Binder edits against glycine cleavage system H protein

Target, glycine cleavage system H protein from Latilactobacillus: MSNNDYFWTEEIAASIRRIGLTKGAQNEFGLIKFVDVPVEGQKMALDMPLVAIEAEKMVQELDSPLAGELVNVNTDLADNPELLNADNEKDAWIADIRISDN

Starting minibinder: SEEVEEIREFYEKKFEGFKRRAIKEGKPETPEDLELSRIWLEGLEELLRRWAEAKERGASDAELMEILRQIWWHTFLVGVAMRLLR

Backbone model:
Amino acid sequence: MSNNDYFWTEEIAASIRRIGLTKGAQNEFGLIKFVDVPVEGQKMALDMPLVAIEAEKMVQELDSPLAGELVNVNTDLADNPELLNADNEKDAWIADIRISDN
Amino acid sequence: SEEVEEIREFYEKKFEGFKRRAIKEGKPETPEDLELSRIWLEGLEELLRRWAEAKERGASDAELMEILRQIWWHTFLVGVAMRLLR
Repeated sequence: MSNNDYFWTEEIAASIRRIGLTKGAQNEFGLIKFVDVPVEGQKMALDMPLVAIEAEKMVQELDSPLAGELVNVNTDLADNPELLNADNEKDAWIADIRISDN
Repeated sequence: SEEVEEIREFYEKKFEGFKRRAIKEGKPETPEDLELSRIWLEGLEELLRRWAEAKERGASDAELMEILRQIWWHTFLVGVAMRLLR
């Protein structure tokens, strides 16, 4: 499964995309136990990790599916990693990133 | 340098958060927790020394960011280890 298959993205405003974890990734990883995310304002490249995850089946960094600047981060994930296993896929959001048209 | 101290302070705060989540509120640190904290600190200091040396030599942004990624990953993995001791 490619890295892009682990994440969904959604346009939430002009040039801003929300990134979250797909149900496919949730099923592959199992119960997520421990999570770390970068800070708001951080600039991201495609080869930079967006999130570190410890789950039942793996411990892994997952590289960002988009390049840009993080304008919002789900800070609830650190204390509530189970949000990444949420039944509603949109609740499993990680960060909002501002992408460039250029 | 000021940049090194900023990075150190950021990761010290992050590591304390990981400990709080791994050990659970109100419980004392065990000798194993203290040893993992020492291992974490030693790794942090080594990576900060490498970052500072690379910065002084004019290393690329990519090299500097890779060292920062290693600090992040080291910090996360020690946090995971503390959780798994439970």

Every structure and every effect on binding described here is a computational prediction, and none is measured.

Are R20Y, R21M and W72H likely to make the binder stickier than the template, the best design so far, which for now is the start? No, it is predicted to be far less sticky. On binder helix 3, W72 hydrogen-bonds to target D36 and lies against target P49, V51, A52 and E61. On helix 1, R21 meets target A78 and forms a salt bridge with target D79, while R20 has no lasting partner. A smaller ring and a lost charge may both hurt, though the variant has no reliable pose to confirm it.

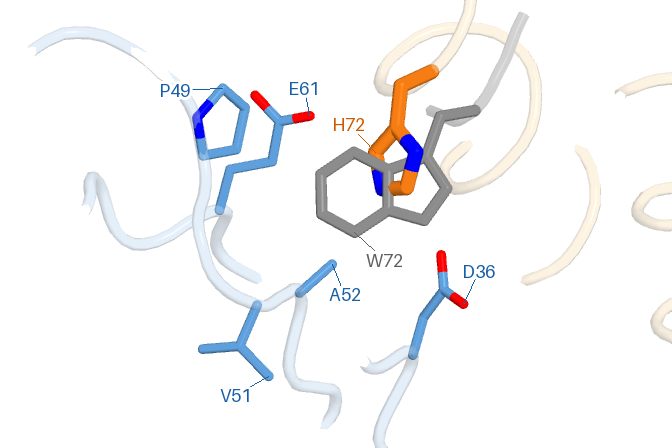
W72H is shown with the old side chain in gray, the new one in orange, and target D36, P49, V51, A52 and E61 in blue. Throughout, dashed lines are the polar contacts of just the one model drawn; some don't hold up in repeat predictions, and the text doesn't count them.

Would W72K, F76Y and R83E mature affinity? No, they sharply erode predicted affinity, and the binding pose is uncertain. All three alter helix 3, where F76 covers target F34, V35, D36, A52 and I53, a largely nonpolar patch of strands. Binder R83 forms a salt bridge with target E54, which glutamate would probably repel. The W72 ring goes too, so no single edit can be blamed.

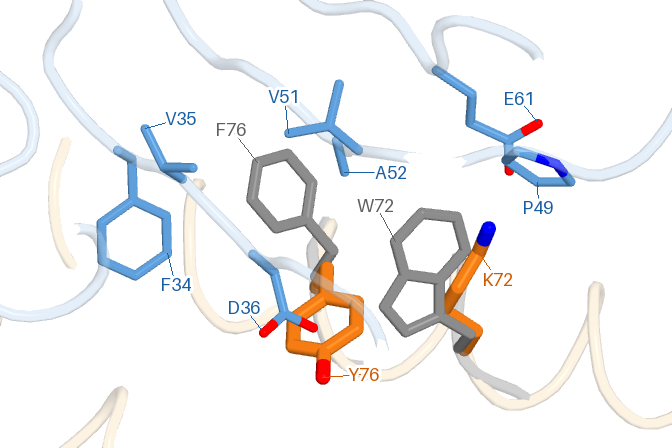
F76Y and W72K are overlaid on the template's pose near target F34, D36, P49 and A52.

Do R69Y and R83A improve or worsen binding? They are predicted to worsen it. In the template, R69 on helix 3 rests on target P49 and pairs with target E61, while binder R83 pairs with target E54. Neither replacement can form a salt bridge, a plausible cost on this acidic surface, although the variant cannot be placed reliably.

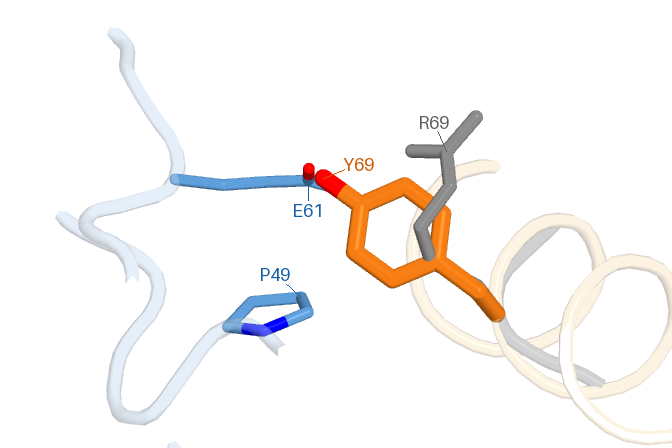
R69Y is overlaid on the template's pose beside target P49 and E61.

Is the effect of W73H and L77F on affinity positive, negative or null? Strongly negative, by prediction. Binder W73 lies along target V59, Q60 and E61, and binder L77, a turn further along helix 3, only grazes target V59. Histidine may cover that strand poorly, or phenylalanine may crowd it, but no dependable pose settles the matter.

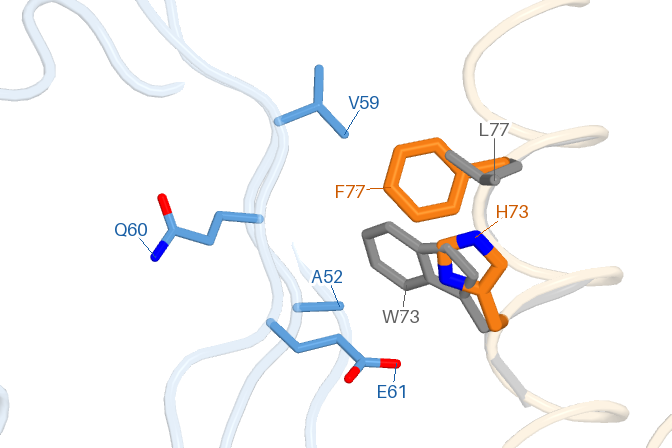
W73H and L77F are overlaid on the template's pose near target A52, V59, Q60 and E61.

Are R69N, G79R and R83Y likely to make the binder stickier? No, it is expected to be much less sticky, and its placement is unclear. This round again removes the arginines that pair with target E61 and E54. It also puts a long, charged side chain where G79 of helix 3 brushes target F34, and there may be too little room.

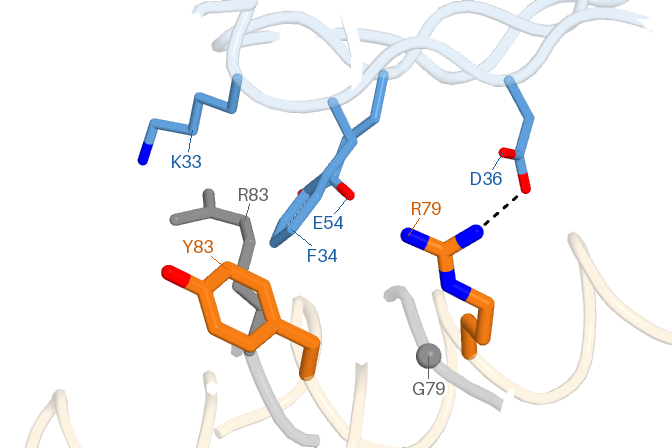
R83Y and G79R appear with target K33, F34, D36 and E54.

Would F10L, F76D and L84S count as affinity-maturing? No, computed affinity falls steeply. F10 on binder helix 1 touches target V39, and L84 on helix 3 just reaches target E54. F76D is the chemical suspect, trading a ring for a negative charge beside target D36, but with three edits and no trustworthy pose that remains an inference.

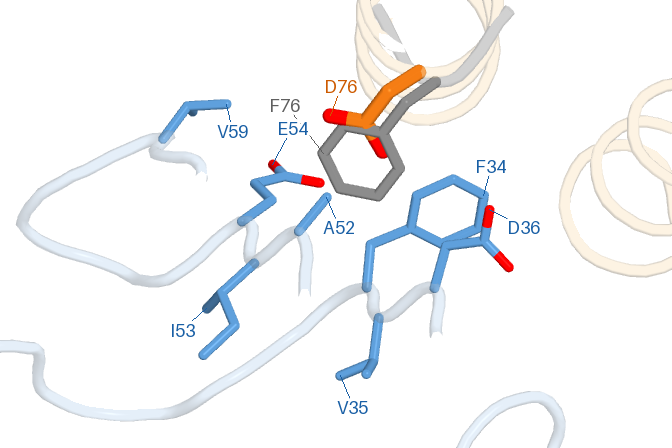
F76D is overlaid on the template's pose among target F34, V35, D36, A52 and I53.

Do K13E, F18Y and W73F help or harm binding? They harm it, as modelled. On binder helix 1, K13 has no consistent contact, while F18 leans on target F34 and D36, where an added hydroxyl might fit poorly. The smaller ring at binder position 73 might cover less of target V59 to E61. The pose is unresolved, and so is the cause.

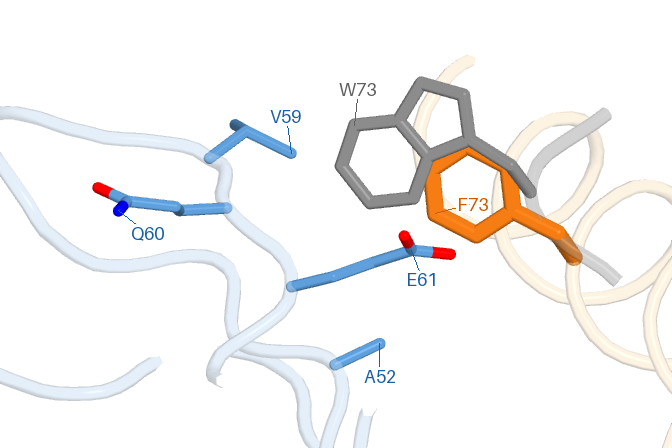
W73F appears with target A52, V59, Q60 and E61.

Is the effect of R69L, F76Y and L84Y positive, negative or null? The predicted effect is negative and large. Leucine cannot keep the salt bridge to target E61, binder position 76 gains a hydroxyl against a mostly nonpolar patch, and position 84 gains bulk near target E54. Any of these could contribute, and no firm pose emerges to distinguish them.

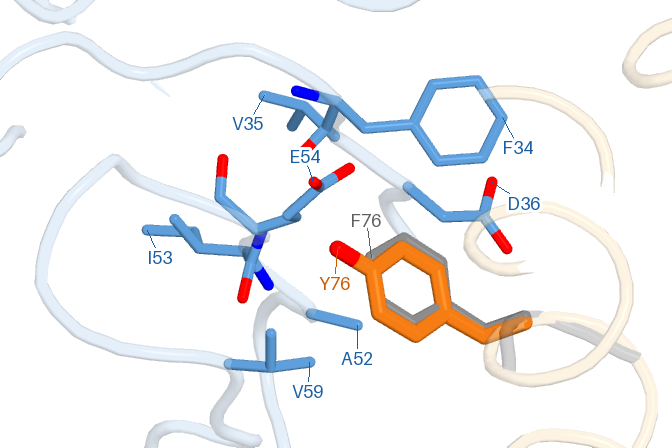
F76Y is overlaid on the template's pose among target F34, V35, D36, A52 and I53.

Is G79A likely to make the binder stickier? Yes, it is predicted to be stickier, and this variant becomes the template. Where glycine only skimmed target F34, alanine sets a methyl group against the ring. Binder R21 also reaches that ring while giving up its salt bridge to target D79, and binder V80 loses touch with target F34. The methyl probably fills a small gap, and alanine may also steady helix 3, since it favors helices more than glycine does.

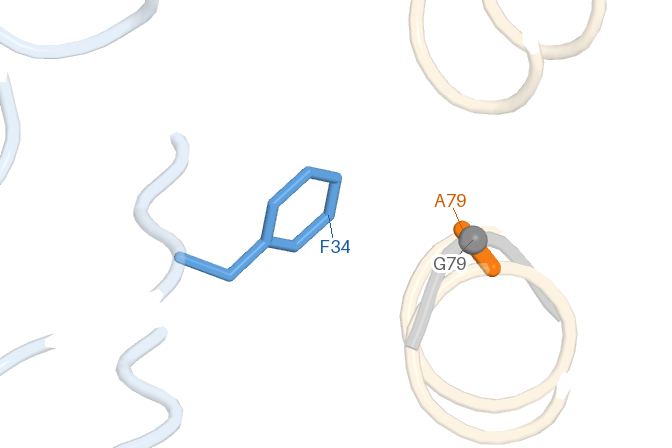
G79A appears beside target F34.

Would A22M, W73K and L77W mature affinity? No, predicted affinity drops far below the new template's. A22 on binder helix 1 already touches target F34, so methionine may crowd it, as tryptophan at 77 may crowd target V59. Lysine at 73 removes the aromatic cover from target V59 to E61. Without a reliable pose, these are only possibilities.

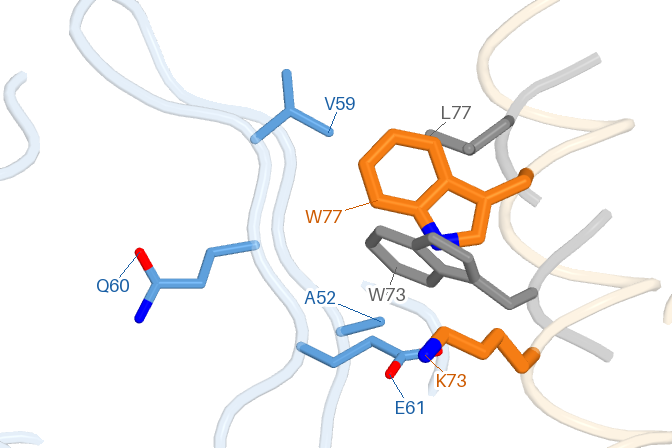
W73K and L77W appear with target A52, V59, Q60 and E61.

Do F18L and M65W improve or worsen binding? They greatly improve predicted binding, and both enter the template. Binder L18 keeps the contacts with target F34 and D36, and W65 on helix 3 meets target M48, as methionine did. Binder W72 now presses on target D36 and V37 while leaving E61, and binder V80 returns to target F34. A broad tryptophan ring may cover the methionine in that target loop better, but this round does not separate the two edits.

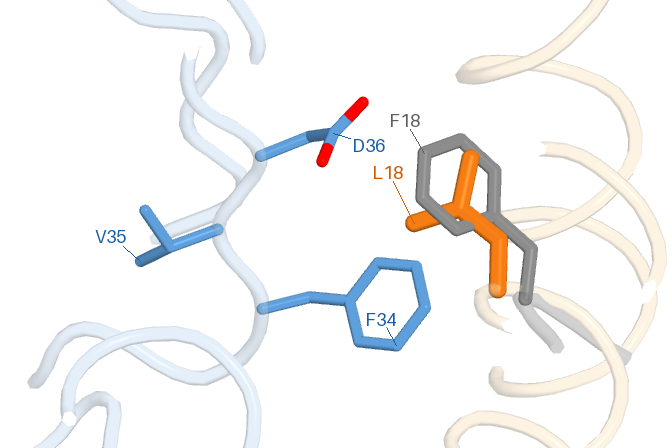
F18L appears with target F34, V35 and D36.

Is the effect of R21L, W73K and L84Y positive, negative or null? Strongly negative in the prediction, despite several new contacts. Binder L21 still touches target F34 and A78, and hydrogen bonds form from binder Y84 to target E54 and from binder W65 to the backbone of target D47. Binder K73 makes a backbone hydrogen bond with target E61 but lacks tryptophan's contacts with target V59 and Q60. Binder R69 also loses its salt bridge, A22 its contact with target F34, and W72 its contact with target V37. The added hydrogen bonds apparently cannot repay these losses.

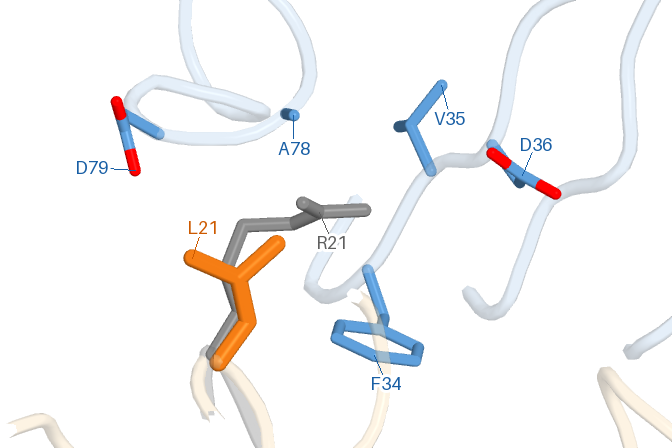
R21L appears with target F34, D36, A78 and D79.

Are K13E, W40Y and W65M likely to make the binder stickier? No, it is modelled as far less sticky, with no settled pose. Neither binder K13 nor W40, on helix 2, holds a steady target contact, so suspicion falls on removing the W65 ring from target M48. The other edits could still act through charge or folding.

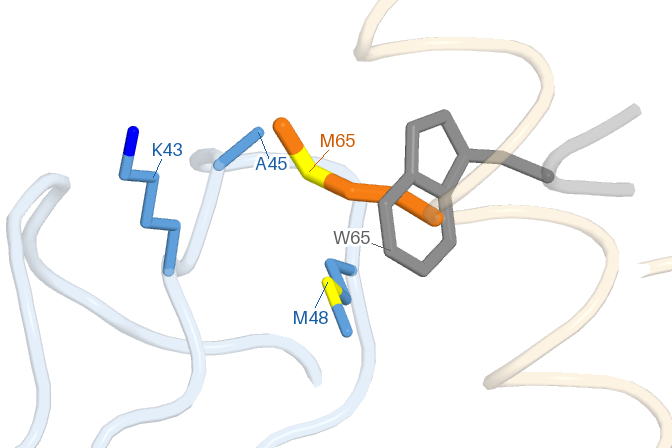
W65M appears with target K43, A45 and M48.

Would F76R be considered affinity-maturing? No, this edit alone severely erodes predicted affinity and leaves the binder without a convincing placement. The template's F76 spans target F34, V35, D36, A52 and I53. A flexible, charged arginine seems unable to replace a flat hydrophobic ring there, even with the acidic target D36 nearby.

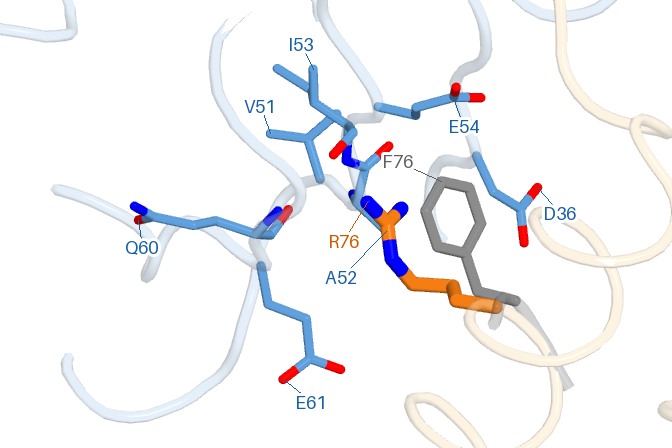
F76R is overlaid on the template's pose near target D36, A52, I53 and E54.

Do K27E and W72R improve or worsen binding? Neither; the prediction looks neutral, and the template stays. Binder position 27, in a loop, has no lasting target contact either way. Binder R72 gives up tryptophan's broad packing but forms a salt bridge with target D36 and hydrogen bonds to the backbone of target D36, P49 and L50. Binder R21 slips off target F34. The polar gains appear roughly to balance the lost packing.

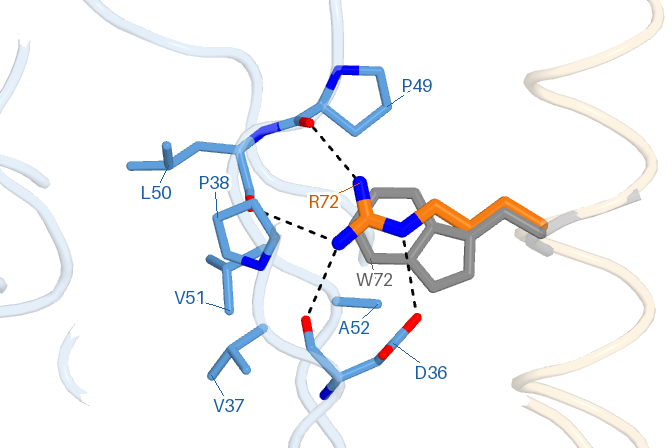
W72R appears with target D36, V37, P49, L50, V51 and A52.

Is the effect of A22R, L77K and R83H positive, negative or null? It is computed to be heavily negative. Arginine puts bulk and charge where binder A22 meets target F34, and lysine brings charge near the nonpolar target V59. Histidine, shorter and mostly neutral, is unlikely to keep the salt bridge to target E54. The pose is too uncertain to say which matters most.

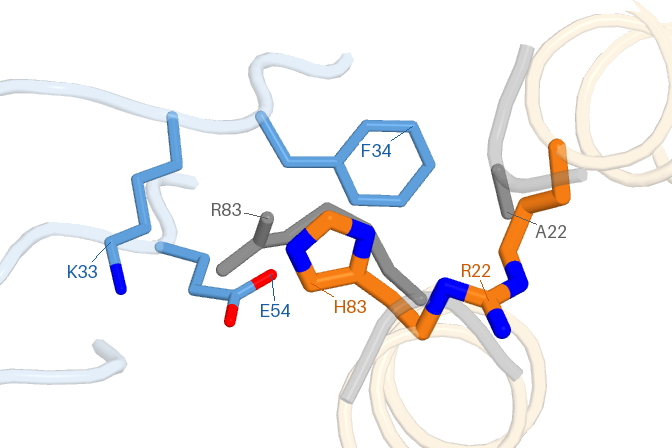
R83H and A22R appear with target K33, F34 and E54.

Are L18F, W72R and W73F likely to make the binder stickier? Yes, it is predicted to be stickier, and all three pass into the template. Binder F18, restored, still meets target F34 and D36. Binder R72 pairs with target D36 and hydrogen-bonds to the backbone of target P49 and L50, while binder F73 keeps target Q60 and E61 and exchanges V59 for A52. Binder W65 and R69 add packing on target P49 and E61, respectively, though binder V80 leaves target F34. W72R earlier belonged to a neutral variant and W73F to a poorer one, so their value may depend on their neighbors, and no single edit earns the credit.

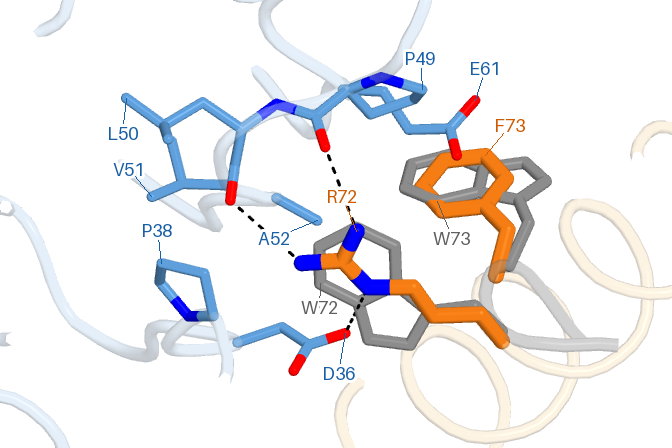
W72R and W73F appear with target D36, P49, L50, A52 and E61.

Would F73Y and F76M mature affinity? No, they are expected to erode it greatly. Tyrosine adds a hydroxyl where binder F73 meets target A52, Q60 and E61, and methionine removes the ring lying across target F34 to D36 and A52 to E54. Hydrophobicity alone may not suffice at binder position 76, but the paired edit and an unreliable pose leave that open.

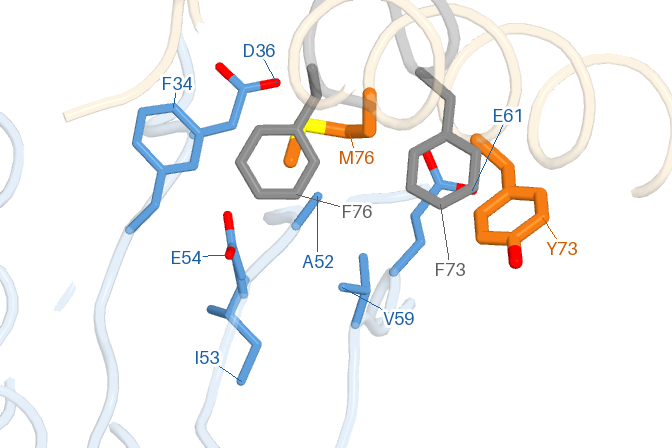
F76M and F73Y appear with target F34, D36, A52, I53, E54 and E61.

The best design overall carries M65W, W72R, W73F and G79A and is predicted to bind far better than the start: SEEVEEIREFYEKKFEGFKRRAIKEGKPETPEDLELSRIWLEGLEELLRRWAEAKERGASDAELWEILRQIRFHTFLVAVAMRLLR

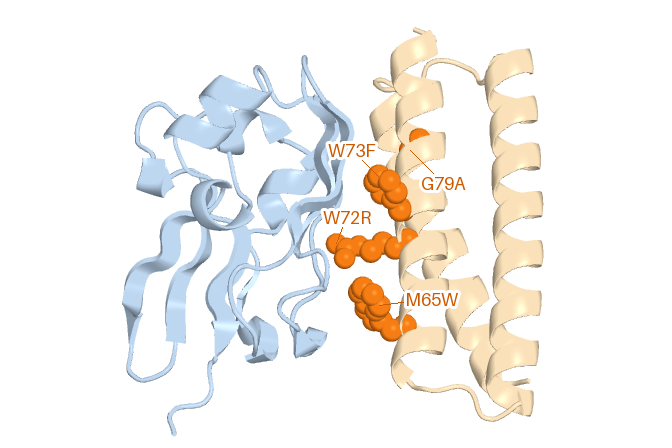
The whole final complex shows the target in pale blue and the binder in pale orange, with side chains that differ from the start as orange spheres.

The predictions favor a binder that lays helix 3 across the target's strands, with phenylalanine at position 76 on the patch around target F34, A52 and I53. They favor a small alanine at 79 against target F34 and, on evidence from combined edits, tryptophan at 65 over target M48 and P49. Position 73 does best with phenylalanine or tryptophan. Position 72 accepts tryptophan for packing or arginine for target D36 and the nearby backbone, and the best design pairs R72 with F73.

Around this core, the favored binder offers positive charges to the target's acids: K14 to target D36, R21 to target D79, R69 to target E61 and R83 to target E54. Helix 1 also covers target F34 with phenylalanine or leucine at 18 and alanine at 22. The predictions argue most directly against replacing binder F76. With less certainty, since the edits come in groups, they also disfavor removing the outer arginines, placing histidine or lysine at 72 or 73, and adding bulk or charge at 22, 77 or 79.